# Nanobody design against a ribosomal subunit interface protein

The target is the ribosomal subunit interface protein of Candidatus Terrybacteria, or possibly one domain of it.

Target sequence: MQVTVKTTKFSLTPAIAAHLSRKLESIARMLSRIESSAAAKQARGRALITARIELERTTRHHRKGIVFRAEANLDVPGRAMLRAEAQGETLHLAIDRMRDELQREIKKWKERSVTRVREGGRALKRRIRKT

Starting nanobody (VHH), numbered sequentially rather than by an antibody scheme: QVQLQESGGGLVQAGGSLRLSCAASGNISSDYTMGWYRQAPGKERELVAGIFYFGITLYADSVKGRFTISRDNAKNTVYLQMNSLKPEDTAVYYCAVFKGSRFFVNGGADYWGQGTQVTVSS

This is the structural model for those sequences.
Amino acid sequence: MQVTVKTTKFSLTPAIAAHLSRKLESIARMLSRIESSAAAKQARGRALITARIELERTTRHHRKGIVFRAEANLDVPGRAMLRAEAQGETLHLAIDRMRDELQREIKKWKERSVTRVREGGRALKRRIRKT
Amino acid sequence: QVQLQESGGGLVQAGGSLRLSCAASGNISSDYTMGWYRQAPGKERELVAGIFYFGITLYADSVKGRFTISRDNAKNTVYLQMNSLKPEDTAVYYCAVFKGSRFFVNGGADYWGQGTQVTVSS
């Protein structure tokens, strides 16, 4: 998995970069262990899974205070584009919430993918018959 | 058990460029961080640039826009492209490896290179 980071209205510190990298380790493990399909294994060394991370420092419209936004766009080449977004009063919290949402999105995608594979050969018949 | 081999240091005129390389060999996990530090005479060792296994990068403010860190995970090698060099960049440059997704500004690396001298003449 390859990660890129874009920041808006702040500079990335060593502490935040380390925190983000640690949190994304769990995402990489989910993709390695869950995504063990032949297509994913054949994609290694060509099109890597990429995670585009956006971190933004912003201000809420009707309140004083800083809100941080964290967004992840996960590209699984030839398979999926998954997105997660969260906010928090700190960068650490926004990153943690974004990672948790990304984990949920990966689990949902994996469950839909398994269901589609199981139904792929039979799903055409079931859709015709409404089974 | 990790060995670091540095290259690319030397003497260059101000405004010039150098490219440092550091190859890591031995048994390294897939979740390590690599970086470059420097130490000028009479000063403490300081971070120049770091790169996490997944490609997240960091730079000291003094080198932003002039230096570029990159890594080749297949070769376990980190590179530092140093452009627009200034006399202030004169130091011994050290390659560093941190196990896991750890990174410290003032050192604390698990493995260090021997250092390579970079001298920028005015």

All structures here are modelled, and every stated effect on binding is a prediction from a computed interface score, with no measurement behind it.

1. Y53→S, in the binder's CDR2, ranks worse than the starting design. The tyrosine has no consistent contact with the target, and the serine only grazes target S21, while binder L58 picks up a contact with target T13. No interaction is visibly lost, so the contacts do not explain the drop. The starting design remains the best design so far.

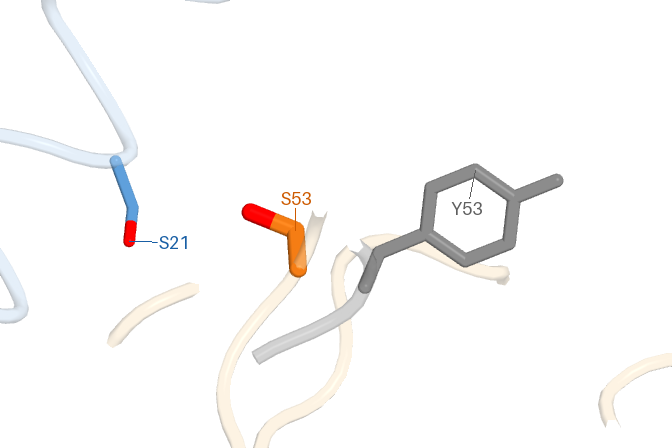
Y53→S beside target S21, with the old side chain in gray, the new one in orange and target residues in blue. The close-ups each come from a single predicted structure, whose polar contacts are dashed; the discussion ignores those that don't recur across predictions.

2. With S101→F in CDR3, the variant is far inferior by the score and is dropped. The serine lies against R22 of the target's helix and hydrogen-bonds to target E25, whereas the phenylalanine variant cannot be placed on the target with confidence. A phenyl ring has no hydroxyl to offer the glutamate and needs much more room, and either could account for the result.

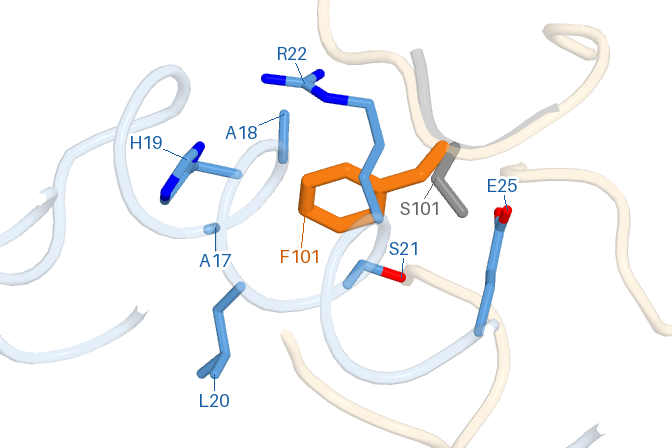
S101→F laid onto the earlier design's pose, with target A17, A18, H19, L20, S21, R22 and E25.

3. F52→W in CDR2 ranks far worse, and F52 stays. The phenylalanine rests on target A17, A18 and S21, small residues that leave a shallow patch of helix for a ring to cover. With tryptophan, the model finds no reliable binding arrangement. The larger indole probably does not fit where the two proteins approach so closely.

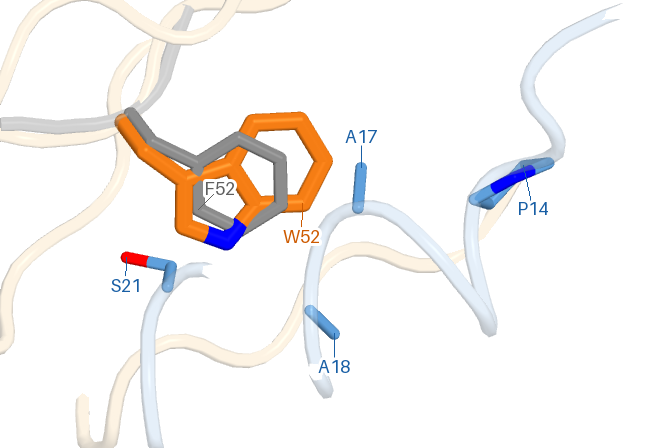
F52→W with target P14, A17, A18 and S21.

4. F52→Y also ranks far worse and is discarded. Tyrosine adds only a hydroxyl to the ring that covers target A17, A18 and S21, yet the binder's placement again becomes uncertain. Both replacements are larger than phenylalanine and both bring a polar group, which suggests that the site has little spare room or little tolerance for a buried polar atom.

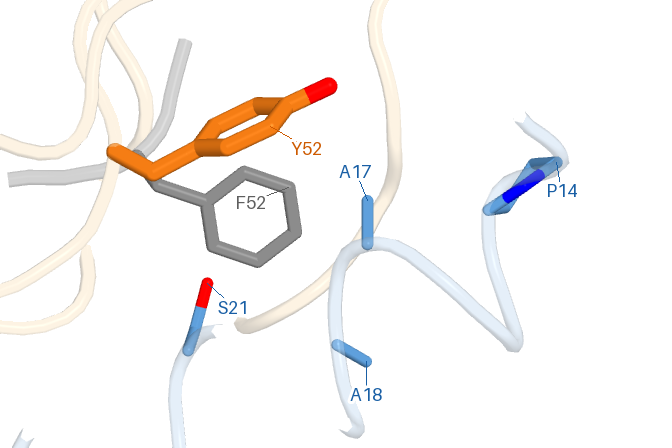
F52→Y with target P14, A17, A18 and S21.

5. The I56→W variant, again in CDR2, is far inferior by the score and is not kept. The isoleucine sits between two elements of the target, touching V3 and V5 on a strand and L20 and S21 on the helix. A branched aliphatic side chain suits this mostly hydrophobic groove. Tryptophan yields no dependable model of the complex, plausibly because its broad, rigid ring cannot settle into the same space.

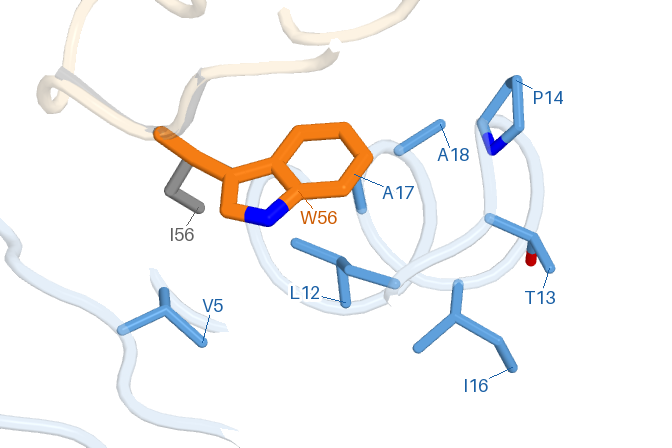
I56→W laid onto the earlier design's pose, with target V5, L12, T13, P14, I16, A17 and A18.

6. D31→S in CDR1 ranks better, and this variant becomes the best design so far. The aspartate makes no lasting contact with the target, and the serine only brushes target E25. So light a touch is unlikely to add much by itself. A more likely explanation is that the edit removes a negative charge from the neighbourhood of the glutamate while keeping a small polar side chain.

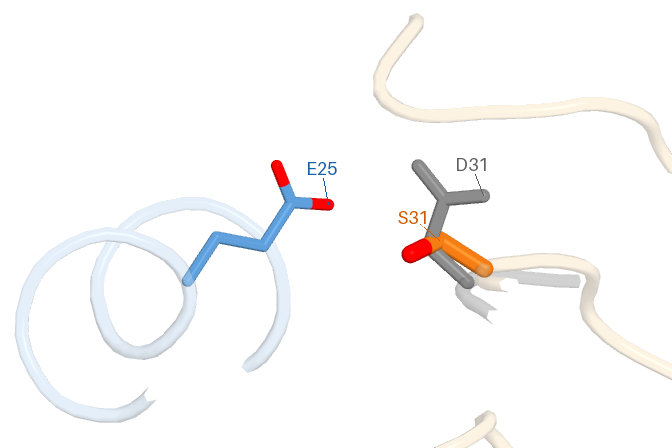
D31→S with target E25.

7. F54→L in CDR2 is superior by the score and is carried forward alongside S31. The phenylalanine reaches target M1, V3, L24, E25 and A28, and its backbone hydrogen-bonds to the backbone of target V3. Leucine keeps that bond and the contacts with V3, L24 and E25, but no longer reaches M1 or A28. Since the ranking rises as the footprint shrinks, the inference is that a close fit between strand and helix matters more here than reach.

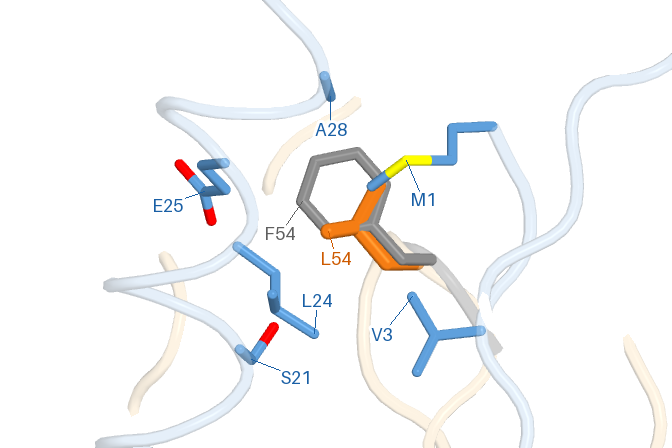
F54→L with target M1, V3, S21, L24, E25 and A28.

8. Y53→S, now made on the design carrying S31 and L54, ranks about level with it. The tyrosine still has no regular partner on the target, while the serine this time hydrogen-bonds to target E25. The same edit ranked worse in the first variant, so its effect appears to depend on the surrounding residues. A new hydrogen bond does not guarantee a gain, perhaps because an exposed one merely replaces a bond to water. Y53 is retained.

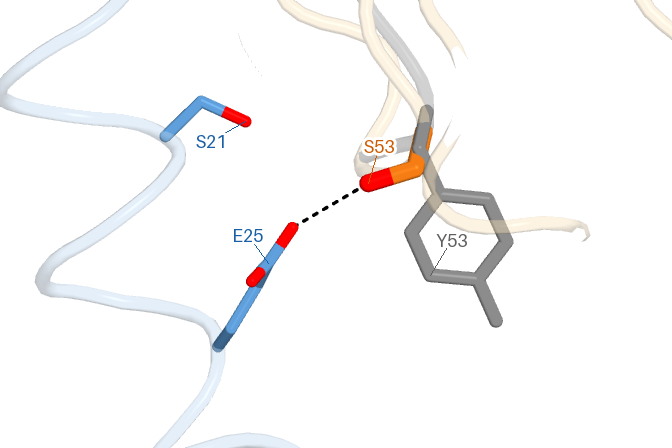
Y53→S with target S21 and E25.

9. F103→P in CDR3 leaves the ranking essentially unchanged. The phenylalanine lies against target P14, at the start of the helix. Proline keeps that contact and adds target A15 and A18, but binder V105 loses its own contact with P14. The gains and the loss may cancel, and an aromatic ring seems unnecessary at this position. The edit is not adopted.

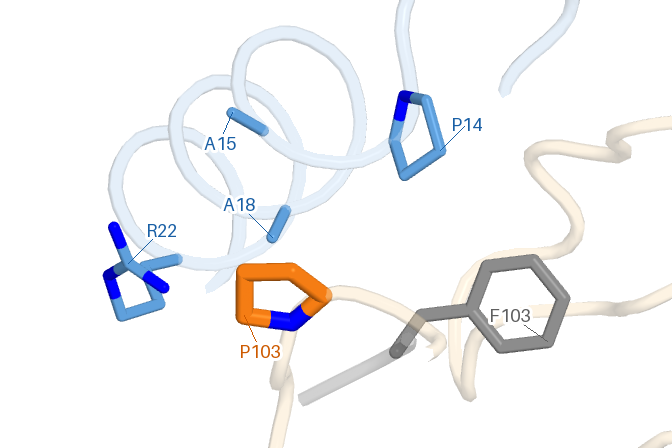
F103→P with target P14, A15, A18 and R22.

10. I56→A ranks far worse than the best design so far, which stays as it is. The isoleucine's contacts with target V3, V5, L20 and S21 give way to a complex that cannot be modelled with confidence. A lone methyl group would leave most of the groove empty. Together with the tryptophan result, this suggests that the position needs a side chain matched in size, with neither much more bulk nor much less.

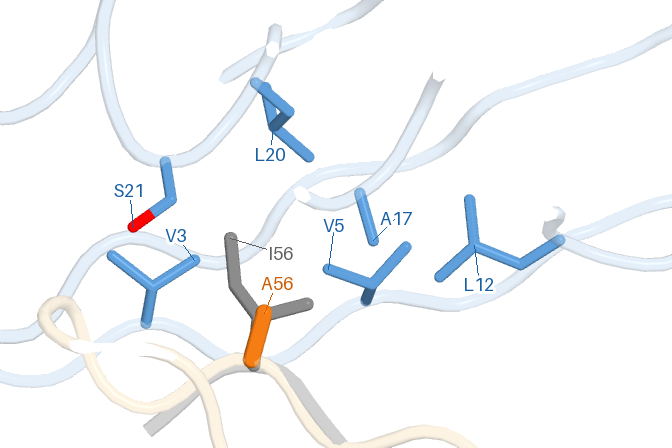
I56→A laid onto the earlier design's pose, with target V3, V5, L12, A17, L20 and S21.

11. L54→P gives a variant that is far inferior by the score, so L54 stays. Proline still touches target V3 and L24, but the contact with target E25 and the backbone hydrogen bond to V3 are gone. The binder also shifts on the target, separating its L58 from target A17 and breaking the hydrogen bond from its S101 to target E25. Proline has no backbone NH and restricts the loop's shape, so it probably disrupts the pairing with the target strand that both phenylalanine and leucine support.

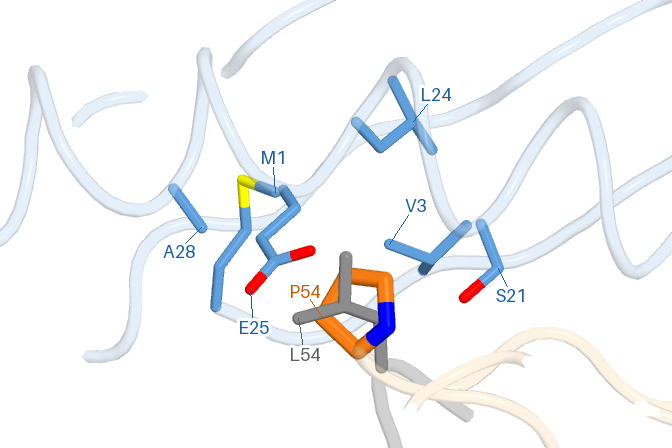
L54→P with target M1, V3, S21, L24, E25 and A28.

12. G55→R in CDR2 ranks worse and is set aside. The glycine only skims target V3, whereas the arginine lies against target Q2, so the added contact brings no net benefit. Glycine can adopt backbone angles that are costly for other residues, and the turn between binder L54 and I56 may rely on that freedom, although the contacts alone do not show this.

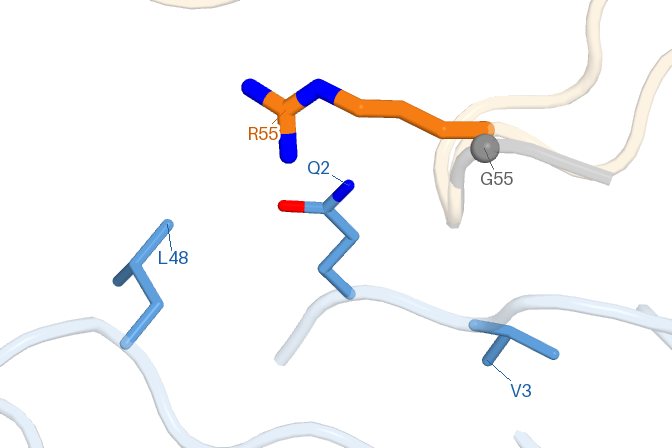
G55→R with target Q2, V3 and L48.

13. By the score, F103→L is superior, and it joins S31 and L54 in the best design so far. Leucine touches target P14 just as phenylalanine does, so the contacts leave the gain unexplained. One possibility is that a smaller, flexible aliphatic side chain sits more comfortably against the proline ring. Unlike P103, it does so without costing binder V105 its contact.

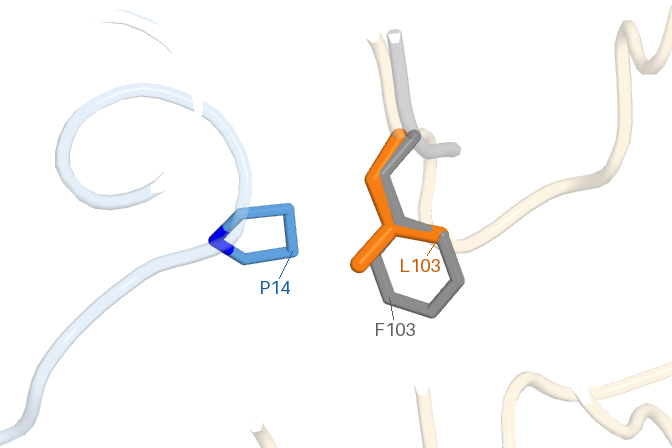
F103→L with target P14.

14. I56→K ranks far worse and is not taken up. Where isoleucine nestles among target V3, V5, L20 and S21, lysine leaves the binder without a well-defined position. Its charged tip would be expensive to bury in a largely nonpolar groove, and its unbranched chain would fill the space differently. As with tryptophan and alanine, the likely problem is a poor match to a site that is selective about its occupant.

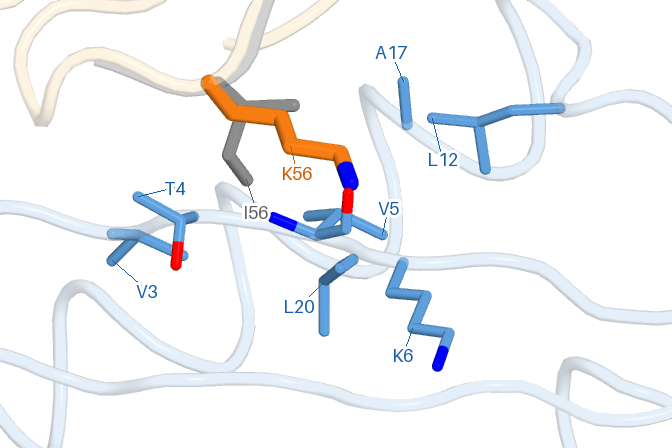
I56→K laid onto the earlier design's pose, with target V3, T4, V5, K6, L12, A17 and L20.

15. The L58→Y variant, in CDR2, ranks about the same as the best design so far. The leucine covers target L12, T13, P14 and A17, where a loop runs into the helix. Tyrosine keeps the loop residues and P14 but gives up A17, while binder I56 now reaches target A17 and binder L47 meets target P14. This part of the interface seems able to rearrange around a larger side chain with no net effect. L58 is kept.

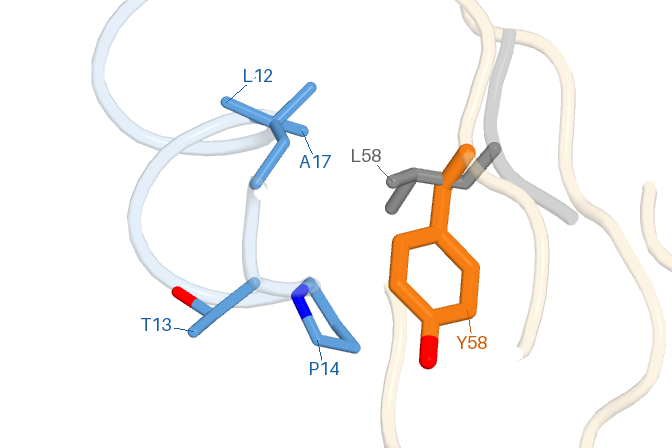
L58→Y with target L12, T13, P14 and A17.

16. S101→D is inferior by the score and is not carried forward. By this stage the serine hydrogen-bonds to target S21 and E25, rests against S21 and R22, and has a backbone hydrogen bond to R22. Aspartate loses these interactions and puts a negative charge close to target E25, and binder L58 also slips off target T13. Repulsion from the glutamate probably outweighs any attraction to the nearby arginine. With the phenylalanine result, this points to a small, neutral hydrogen-bond donor as the best match.

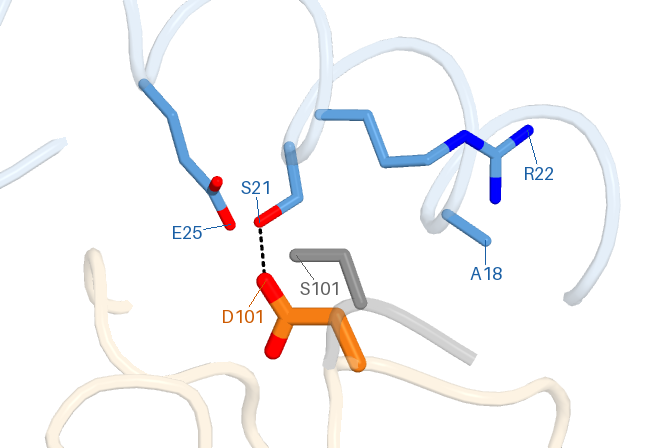
S101→D with target A18, S21, R22 and E25.

The best design overall is variant 13, which carries D31→S + F54→L + F103→L. It ranks far better than the starting design, and its interface is predicted with confidence.

Final sequence: QVQLQESGGGLVQAGGSLRLSCAASGNISSSYTMGWYRQAPGKERELVAGIFYLGITLYADSVKGRFTISRDNAKNTVYLQMNSLKPEDTAVYYCAVFKGSRLFVNGGADYWGQGTQVTVSS

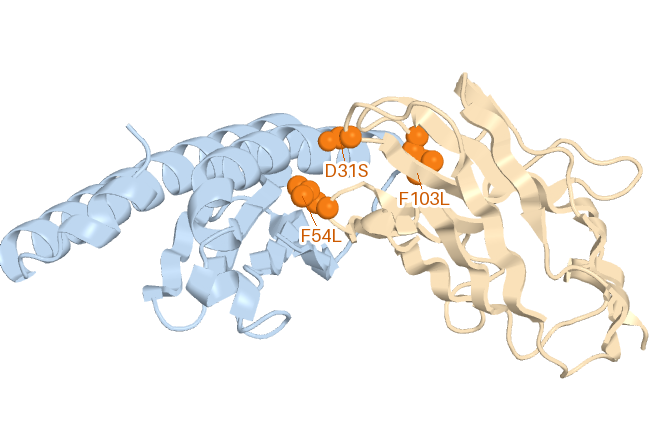
The whole final complex, with the target in pale blue, the binder in pale orange and the side chains that differ from the start as orange spheres.

The predictions favor a binder that fills the groove between the target's first strand and the adjacent helix with closely fitting hydrophobic side chains. CDR2 carries most of this interface. It needs isoleucine at position 56 against target V3, V5, L20 and S21, phenylalanine at 52 over target A17, A18 and S21, and preferably leucine at 54 against target V3, L24 and E25, with its backbone free to bond to V3. Around target P14 there is more latitude: leucine and tyrosine rank alike at binder position 58, and leucine is preferred at 103, with V105 alongside. Near target E25, small neutral polar residues are favored, with serine at both 31 and 101.

The predictions argue against aspartate near target E25, a bulky ring at binder position 101, and anything larger or more polar than phenylalanine at 52. They also disfavor a much larger, much smaller or charged residue at 56, proline at 54 and arginine in place of G55. Extra contacts alone are a poor guide, since several variants gain them without ranking any better.